# Mutating an antibody Fv against a TPR-containing zinc protease

The starting design was an antibody Fv of 238 residues that settled into no reliable pose on its target, a zinc-dependent protease with TPR repeats from Enterobacteriaceae (possibly just one domain of it). Every structure and binding effect here was computed, not measured.

Target: MGSNNYDLARKTLQPLLSADPQNAWYLDLATDIDLGQKKTADAINRLKNAREIRTNPVLQLNLANAYLQGGQAAEAAQILNRYTFSYKDDSNGWDSAGAG

Starting design: VH: QVQLVQSGAEVKKPGASVKVSCKASGYAFTFYDISWVRQAPGQGIEWMGWIDPGNGDTNYAQKVQGRVTMTTDRSTSTAYMDLRSLRSDDTAVYYCARSKPAFGSGSPFSGSMDVWGQGTTVTVSS VL: DVVMTQSPLSLPVTLGQPASISCRSSQSLLAILELLGINWFQQRPGQSPRRLIYKLFLRDSGVPDRFSGSGSGTDFTLKISRVEAEDVGFYYCMQSFQEVYTFGGGTKVEIK

Here is the predicted structure of the unmutated complex.
């Protein structure tokens, strides 16, 4: 039974997140807890509404991972393609001269 | 599946250099830092540094500062650790490990090292 | 640098009994964000280390629920509620709160 550690983590997080609901570090922890407890929809909803979601790559990665866990591969791919234009192979296109 | 595969064992003489590779697959290479650690025979784990493949930023442990260079080749999703001026006490198993990138430098969440390579034995002997 | 000191260095245990490994930091980690930098790793004989616990108390995927992490201030603990034969090996705490990461010296768990 792994839920006791997650319940304690959530109880510890609750006052922090209430005091600073847009803190990216607290949102990252909340995502780990939600996904560990299979609360995938809660993780997706929280991340989609985060103030920094469009500009913070770690929150974007968390959202992509949450989509994958929830079986929403197309939404996950849309996020990942945004960050890794030529991602699908080891030749990573971030370094390319823009040709992709 | 997320995987880190390291280059093979090396035997070196004192004063030489070694370059260990760590090829990543199964994830977005530029989103995660790569940390390097080593473990001398019968000893614990010593952190050597990390590199951010997205921008090339590095942070080296003080004990190896000046002798180590960490690089990446994003086109092959490979991280490298180059250790120069080898001494016998550099004999160890060297590991690469993946970390989640921080929200900016110095985040306490960075460097959690969730996936590890298989290790590369480097032996330095005369 | 924050020094992490583990005890005991060697921990002989009986199968099915609990085990407890302590890790102490040289600096007090009082803020929750500092505590979230505490991690635990297992290294079975002949294998690479694997992460067991991250962010002080979160189990990694595939880690049995007999493993738990806790702590505050300078004192951190990894517990194994019922030791199994596959739990033999070395255990390391690690802090990633600071820019320089540091590991504890390790604890060898062995069956007596």
């Amino acid at each position: 039974m792994g839920s006791n550690n997650y319940d304690l983590a959530r109880k510890t997080l609750q006052p922090l997140l209430s005091a600073d609901p847009q803190n990216a570090w607290y949102l990252d922890l909340a995502t780990d807890i939600d996904l560990g407890q299979k609360k995938t929809a809660d993780a997706i909803n929280r991340l989609k509404n985060a103030r920094e979601i469009r500009t913070n790559p770690v929150l974007q990665l968390n959202l992509a991972n949450a989509y994958l866990q929830g079986g929403q591969a197309a939404e996950a791919a849309q996020i990942l393609n945004r960050y890794t234009f030529s991602y699908k192979d080891d030749s990573n296109g971030w370094d390319s001269a823009g040709a992709g | 599946q997320v995987q880190l595969v390291q280059s093979g064992a090396e035997v070196k003489k004192p004063g030489a250099s070694v370059k260990v590779s760590c090829k990543a697959s199964g994830y977005a290479f530029t989103f995660y830092d790569i940390s390097w650690v080593r473990q001398a025979p019968g000893q614990g784990i010593e952190w050597m540094g990390w590199i951010d493949p997205g921008n090339g930023d590095t942070n080296y442990a003080q004990k190896v500062q000046g002798r180590v260079t960490m690089t990446t080749d994003r086109s092959t999703s490979t991280a490298y650790m180059d250790l120069r001026s080898l001494r016998s006490d550099d004999t160890a198993v060297y590991y690469c490990a993946r970390s989640k990138p921080a929200f900016g430098s110095g985040s306490p969440f960075s460097g959690s090292m969730d996936v590890w390579g298989q290790g590369t034995t480097v032996t330095v002997s005369s | 640098d924050v020094v992490m000191t583990q005890s005991p260095l060697s921990l002989p245990v009986t199968l099915g009994q609990p085990a407890s490994i302590s890790c102490r930091s040289s600096q007090s980690l009082l803020a929750i964000l500092e505590l979230l930098g505490i991690n635990w790793f297992q290294q079975r004989p002949g294998q690479s280390p694997r992460r067991l616990i991250y962010k002080l108390f979160l189990r990694d995927s595939g880690v049995p629920d007999r493993f738990s992490g806790s702590g505050s201030g300078t004192d951190f603990t990894l517990k194994i509620s019922r030791v199994e034969a596959e739990d033999v090996g070395f255990y390391y705490c690690m802090q990633s709160f600071q820019e320089v990461y540091t590991f504890g010296g390790g604890t060898k768990v062995e069956i007596k």

Numbering runs sequentially along each chain. Each mutant was made from, and compared with, the best design so far.

## Heavy-chain Ala28 to Thr

Threonine in place of heavy-chain Ala28 had a negative predicted effect. It added a hydroxyl to CDR-H1, but neither version had a dependable pose, so contacts could not explain the decline.

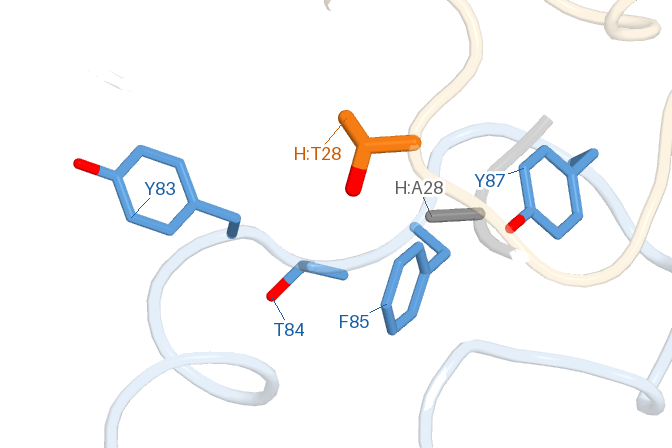
Heavy-chain Ala28 to Thr near target Tyr83, Thr84 and Tyr87, with the old side chain gray, the new one orange and target residues blue. In every panel, a dashed line is a polar contact in that particular model; the text goes by what most predictions agree on, which may be fewer bonds.

## Heavy-chain Phe31 to Tyr, Lys100 to Thr, Phe103 to Leu; light-chain Arg59 to Leu

With tyrosine, threonine and leucine in place of heavy-chain Phe31, Lys100 and Phe103, and leucine in place of light-chain Arg59, the mutant was expected to be a weaker binder. CDR-H3 and CDR-L2 each lost a positive charge, but the pose remained uncertain and no single mutation could be blamed.

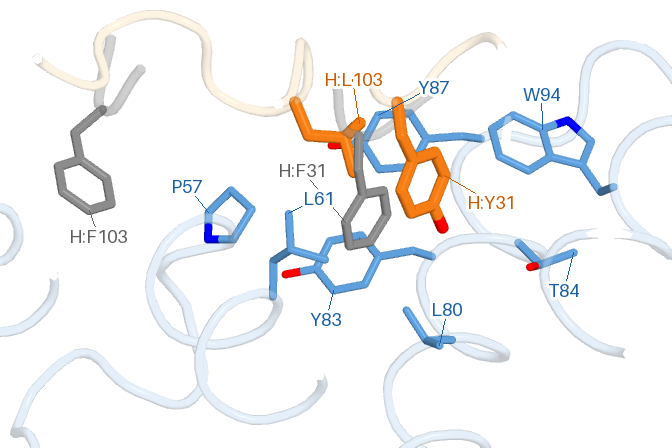
Heavy-chain Phe31 to Tyr and Phe103 to Leu, with target Pro57, Leu61, Leu80 and Tyr83.

## Heavy-chain Tyr32 to Thr

With threonine in place of heavy-chain Tyr32, the modelled interface deteriorated. CDR-H1 gave up an aromatic ring, though no trustworthy contacts were available to show why that mattered. The starting design stayed.

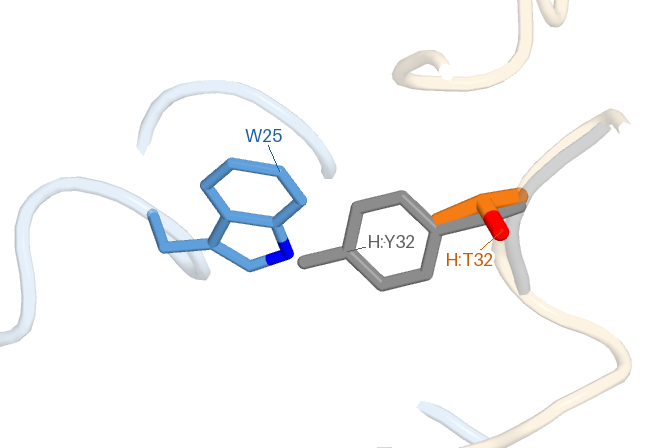
Heavy-chain Tyr32 to Thr near target Trp25, with the old binder laid onto the new pose.

## Heavy-chain Asn55 to Ser, Phe109 to Met; light-chain Ala31 to Glu, Leu35 to Tyr

Serine and methionine in place of heavy-chain Asn55 and Phe109, with glutamate and tyrosine in place of light-chain Ala31 and Leu35, had a positive predicted effect. The Fv now took up a defined pose. Met109 in CDR-H3 grazed target Trp25, while Ser55 in CDR-H2 and Glu31 and Tyr35 in CDR-L1 made no lasting contact. The benefit may have been indirect, through loop shape, and could not be assigned to one mutation. This became the best design so far.

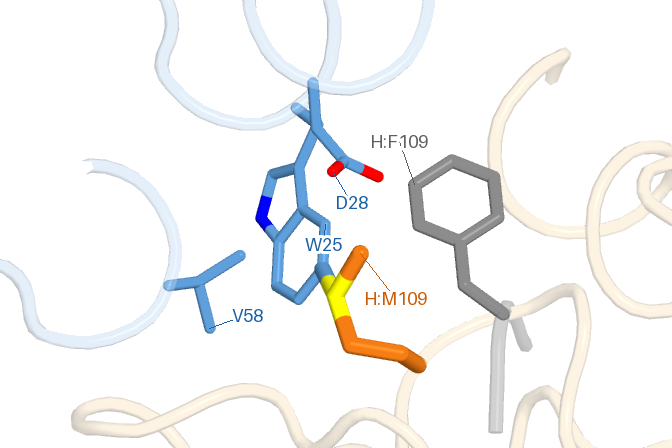
Heavy-chain Phe109 to Met, with target Trp25, Asp28 and Val58.

## Light-chain Leu36 to Lys

Lysine in place of light-chain Leu36 was expected to give a much weaker binder. The CDR-L1 leucine had rested against target Leu29, and without it the pose became unreliable. A charged side chain probably suited this hydrophobic spot poorly.

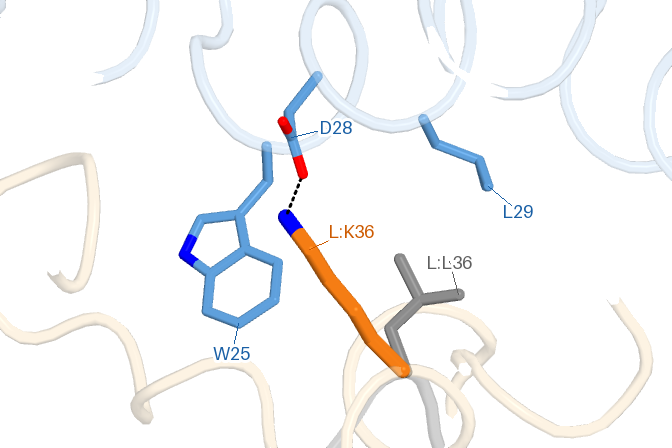
Light-chain Leu36 to Lys, with target Trp25, Asp28 and Leu29.

## Heavy-chain Met109 to Leu; light-chain Ile32 to Gly

When leucine stood in place of heavy-chain Met109 and glycine in place of light-chain Ile32, the modelled interface deteriorated sharply. Met109 had only brushed target Trp25, whereas Ile32 in CDR-L1 had packed against target Thr12 and Leu16. Glycine offers no side chain and loosens a loop, making it the likelier, though unproven, reason the pose was lost.

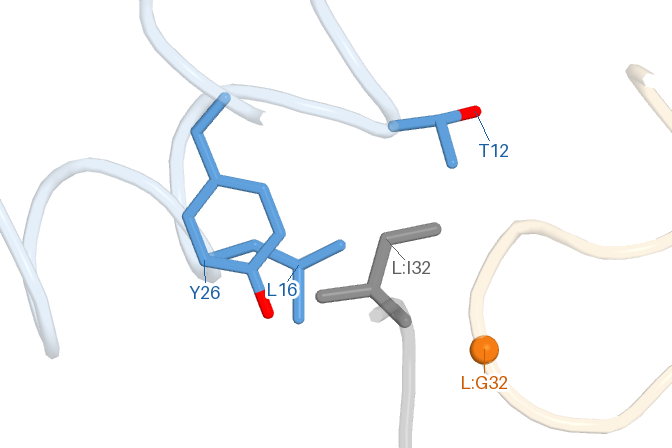
Light-chain Ile32 to Gly, with target Thr12, Leu16 and Tyr26.

## Heavy-chain Phe103 to Asp

The predicted effect of aspartate in place of heavy-chain Phe103 was strongly negative. The CDR-H3 ring had lain against target Val58, and the mutant had no settled pose. A carboxylate is costly to shield from water, and a nonpolar valine presumably offered nothing in return.

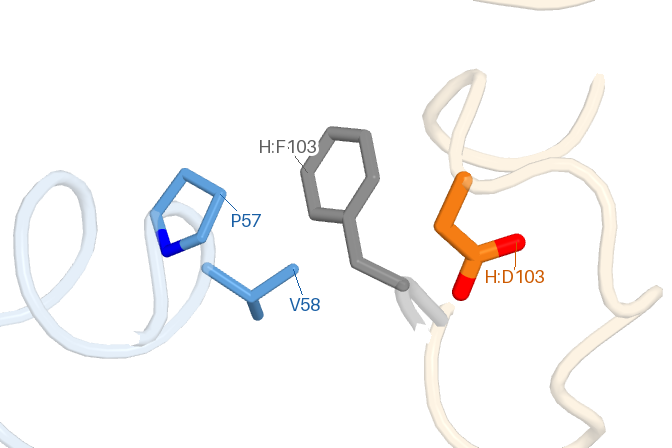
Heavy-chain Phe103 to Asp, with target Pro57 and Val58.

## Light-chain Leu33 to Val, Leu58 to Ile

Valine in place of light-chain Leu33 and isoleucine in place of light-chain Leu58 made for a far weaker expected binder. Leu33 in CDR-L1 had packed against target Trp25, and Leu58 in CDR-L2 against target Tyr6. Both replacements were hydrophobic but branched closer to the backbone, so the loss of the pose suggested that shape mattered at one site or both.

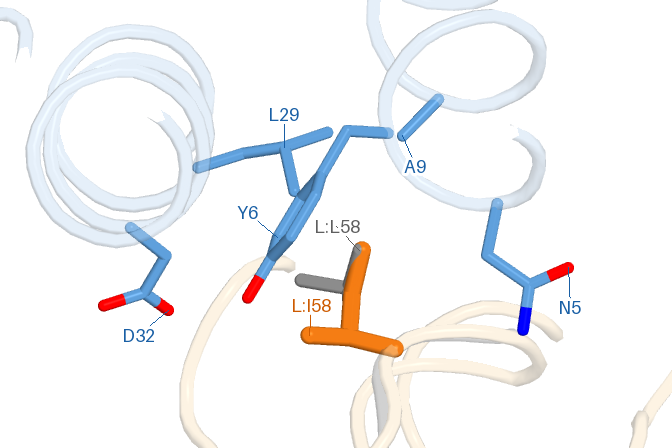
Light-chain Leu58 to Ile near target Tyr6, Ala9 and Asp32, with the mutant laid onto the earlier pose.

## Heavy-chain Tyr27 to Arg, Pro101 to Leu

With arginine in place of heavy-chain Tyr27 and leucine in place of heavy-chain Pro101, the modelled interface deteriorated badly and no clear pose remained. Tyr27 in CDR-H1 had no steady target contact, and Pro101 in CDR-H3 only skimmed target Val58. Such slight contacts did not explain the result; either residue may have supported its loop's shape.

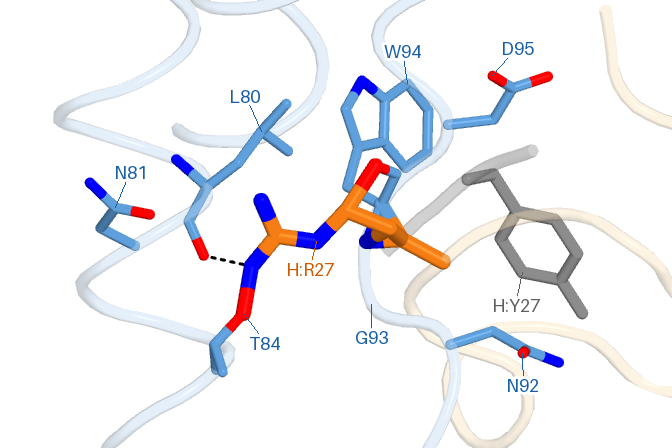
Heavy-chain Tyr27 to Arg, with target Thr84, Trp94 and Asp95.

## Heavy-chain Gly26 to Tyr; light-chain Lys55 to Met, Leu58 to Gln, Arg59 to Lys

Tyrosine in place of heavy-chain Gly26, with methionine, glutamine and lysine in place of light-chain Lys55, Leu58 and Arg59, had a strongly negative predicted effect. The pose dissolved. Gly26 had made no regular contact, but in CDR-L2, Lys55 had formed salt bridges with target Asp28 and Asp32, Leu58 had packed against target Tyr6, and Arg59 had hydrogen-bonded to the backbone of target Gly2. Neutral methionine cannot pair with aspartates, one plausible cause among several.

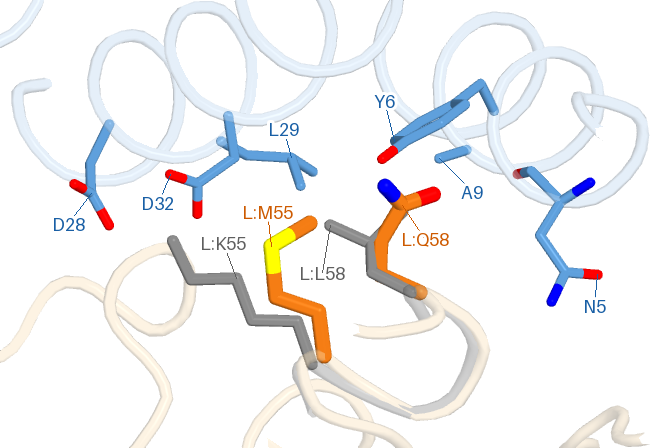
Light-chain Leu58 to Gln and Lys55 to Met near target Tyr6, Asp28 and Asp32, with the mutant laid onto the earlier pose.

## Heavy-chain Tyr32 to Arg; light-chain Leu58 to Arg

A mutant with arginine in place of both heavy-chain Tyr32 and light-chain Leu58 was expected to be a much weaker binder. Tyr32 had leaned on target Leu61 and Leu58 on target Tyr6. Putting charge into these nonpolar contacts probably cost the Fv its pose, though their shares could not be separated.

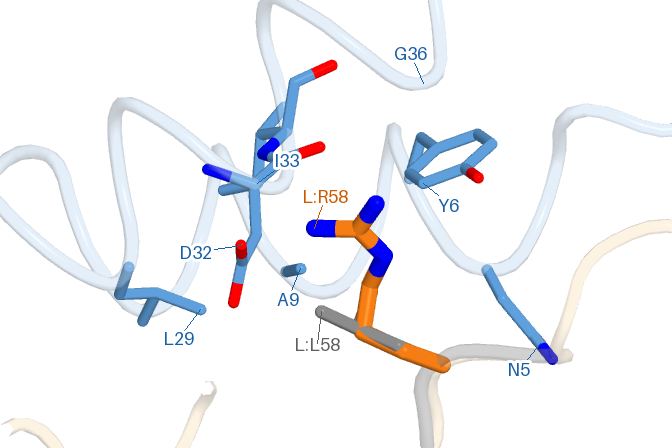
Light-chain Leu58 to Arg near target Tyr6, Leu29 and Asp32, with the mutant laid onto the earlier pose.

## Heavy-chain Ser107 to Arg

Arginine in place of heavy-chain Ser107 left the modelled interface about as good as before. The CDR-H3 serine had just reached target Trp25, whereas the long arginine packed against it. The pose shifted, bringing heavy-chain Ser110 against Trp25 too and letting light-chain Arg59 hydrogen-bond to target Asn5. These extra contacts gave no clear advantage, and the mutation was not kept.

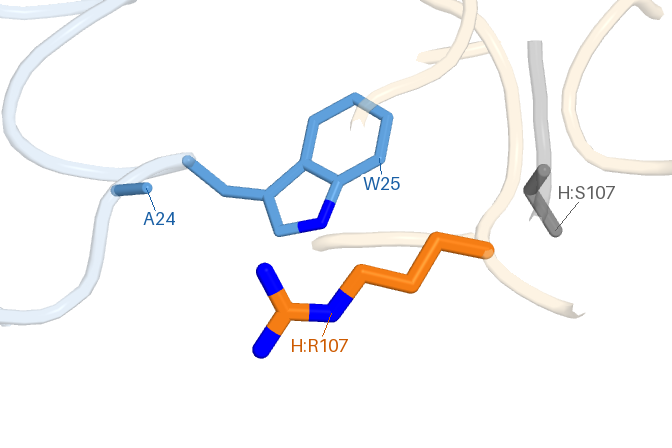
Heavy-chain Ser107 to Arg, with target Ala24 and Trp25.

## Heavy-chain Tyr27 to Arg, Tyr32 to Ile; light-chain Ile32 to Pro, Arg59 to Tyr

For arginine and isoleucine in place of heavy-chain Tyr27 and Tyr32, with proline and tyrosine in place of light-chain Ile32 and Arg59, the predicted effect was strongly negative. No credible pose survived. Tyr27 had no stable contact to lose, but the mutations replaced the residues that had met target Leu61, Thr12, Leu16 and Gly2. Proline may also have distorted CDR-L1.

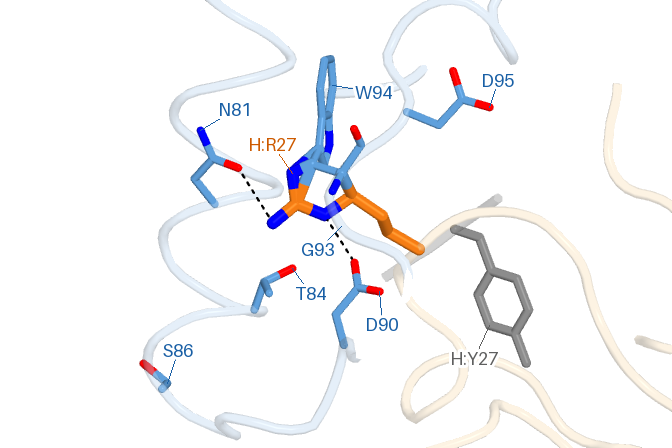
Heavy-chain Tyr27 to Arg, with target Asp90, Trp94 and Asp95.

## Light-chain Arg59 to Val

With valine in place of light-chain Arg59, the modelled interface improved. Arginine had hydrogen-bonded to the backbone of target Gly2. Valine instead packed against target Asn5 and made a backbone hydrogen bond to target Tyr6, while the pose shifted and light-chain Phe57 came to rest on target Thr12. The compact side chain seemingly let CDR-L2 nestle against this helix. This mutant became the best design so far.

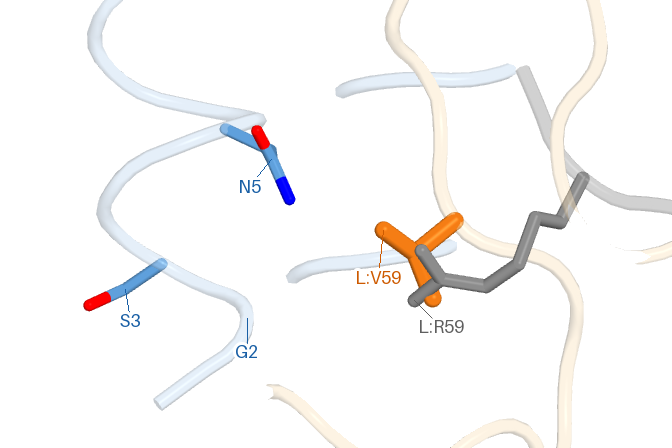
Light-chain Arg59 to Val, with target Gly2, Ser3 and Asn5.

## Heavy-chain Gly26 to Lys, Tyr27 to Ile; light-chain Lys55 to Arg, Val59 to Ala

Lysine and isoleucine in place of heavy-chain Gly26 and Tyr27, with arginine and alanine in place of light-chain Lys55 and Val59, were expected to give a far weaker binder. Lys26 and Ile27 gained only glancing contacts around target Trp94. Arg55 kept the salt bridges to target Asp28 and Asp32 and packed against target Leu29, but Ala59 traded target Asn5 and Tyr6 for Met1.

As the pose shifted, heavy-chain Phe31 left target Leu80, heavy-chain Lys100 stopped packing against target Leu61, and light-chain Leu36 left target Leu29. Retaining the salt bridges apparently could not offset the lost packing.

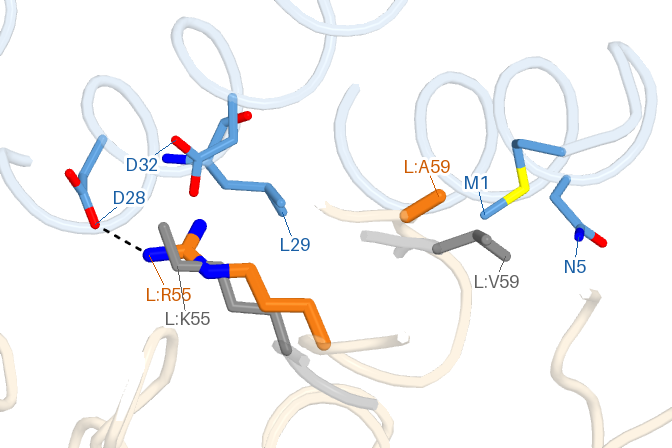
Light-chain Lys55 to Arg and Val59 to Ala, with target Met1, Asn5, Asp28 and Asp32.

## Heavy-chain Phe103 to Pro, Pro108 to Ser

Proline in place of heavy-chain Phe103 and serine in place of heavy-chain Pro108 were expected to make a stronger binder. Phe103 had by then been packing against target Trp25, Asp28 and Val58. Proline kept these partners, added target Ala24 and made a backbone hydrogen bond to target Asn56. Ser108 lightly touched Trp25, where Pro108 had no steady contact. A small, rigid, nonpolar ring may have seated CDR-H3 more snugly, though the mutations were not tested separately. Both were carried forward.

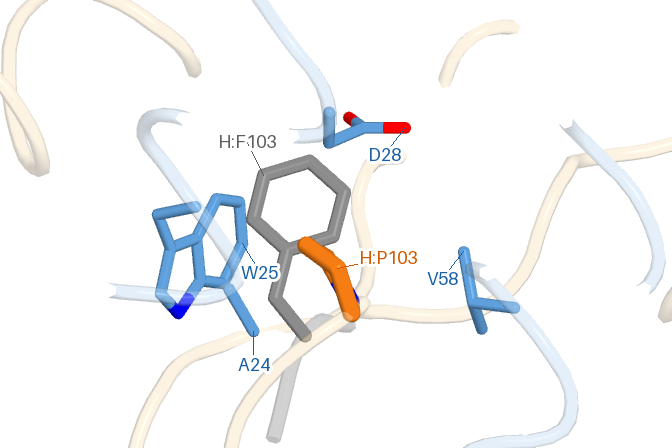
Heavy-chain Phe103 to Pro, with target Ala24, Trp25, Asp28 and Val58.

## Light-chain Leu29 to Phe

The predicted effect of phenylalanine in place of light-chain Leu29 was roughly neutral. Neither side chain at this CDR-L1 position held a contact with the target, although light-chain Ile32 stopped packing against target Tyr26. The leucine stayed.

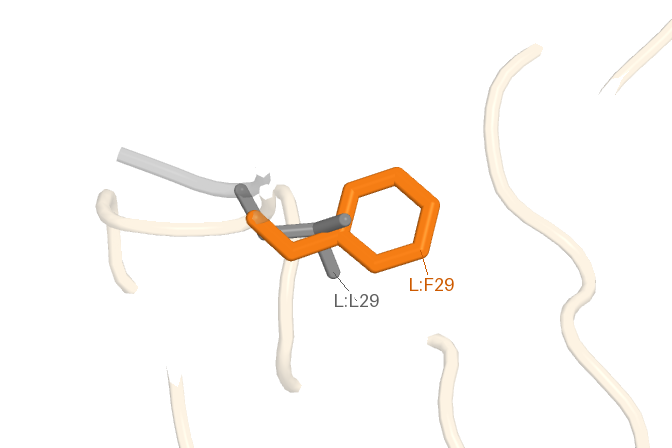
Light-chain Leu29 to Phe, with no target residue close enough to be drawn.

## The final design and what the target favors

The best design overall carried heavy-chain Ser55, Pro103, Ser108 and Met109 and light-chain Glu31, Tyr35 and Val59. It had a confidently modelled interface and was expected to be a far stronger binder than the start.

Final design: VH: QVQLVQSGAEVKKPGASVKVSCKASGYAFTFYDISWVRQAPGQGIEWMGWIDPGSGDTNYAQKVQGRVTMTTDRSTSTAYMDLRSLRSDDTAVYYCARSKPAPGSGSSMSGSMDVWGQGTTVTVSS VL: DVVMTQSPLSLPVTLGQPASISCRSSQSLLEILEYLGINWFQQRPGQSPRRLIYKLFLVDSGVPDRFSGSGSGTDFTLKISRVEAEDVGFYYCMQSFQEVYTFGGGTKVEIK

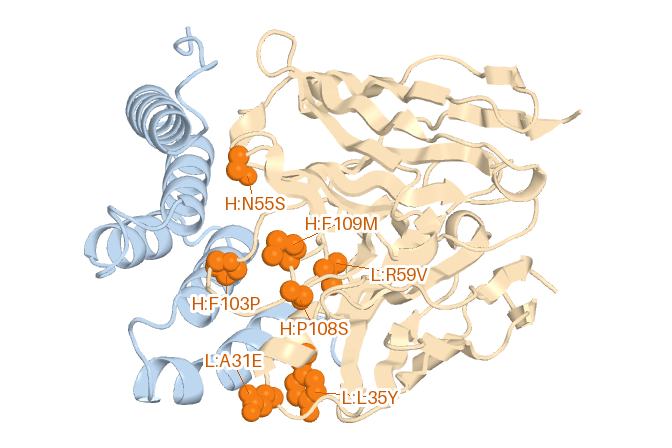
The final complex, with the target pale blue, the binder pale orange and side chains that differ from the start as orange spheres.

The predictions favored a binder that met the target's helical face with positive charge at Asp28 and Asp32 and close nonpolar packing around them. Heavy-chain Lys100 and light-chain Lys55 both formed salt bridges with these aspartates, although neither was mutated alone.

On the heavy-chain side, the favored design had aromatic rings at positions 31 and 32: Phe31 covered target Leu61, Leu80 and Tyr83, while Tyr32 packed against Leu61 and hydrogen-bonded to target Asn65. Small nonpolar residues at heavy-chain 101 to 103 fitted against target Trp25 and Val58.

On the light-chain side, aliphatic Ile32, Leu33 and Leu36 met target Leu16, Trp25, Tyr26 and Leu29. Hydrophobic light-chain Phe57, Leu58 and Val59 lined the target helix from Asn5 to Thr12, with compact valine preferred over arginine.

The predictions argued most directly against lysine at light-chain 36 and aspartate at heavy-chain 103, both charges in nonpolar contacts. Combined mutants also cautioned against shrinking or reshaping the light chain's packing residues. Extra bulk at heavy-chain 107 or light-chain 29 brought no predicted gain.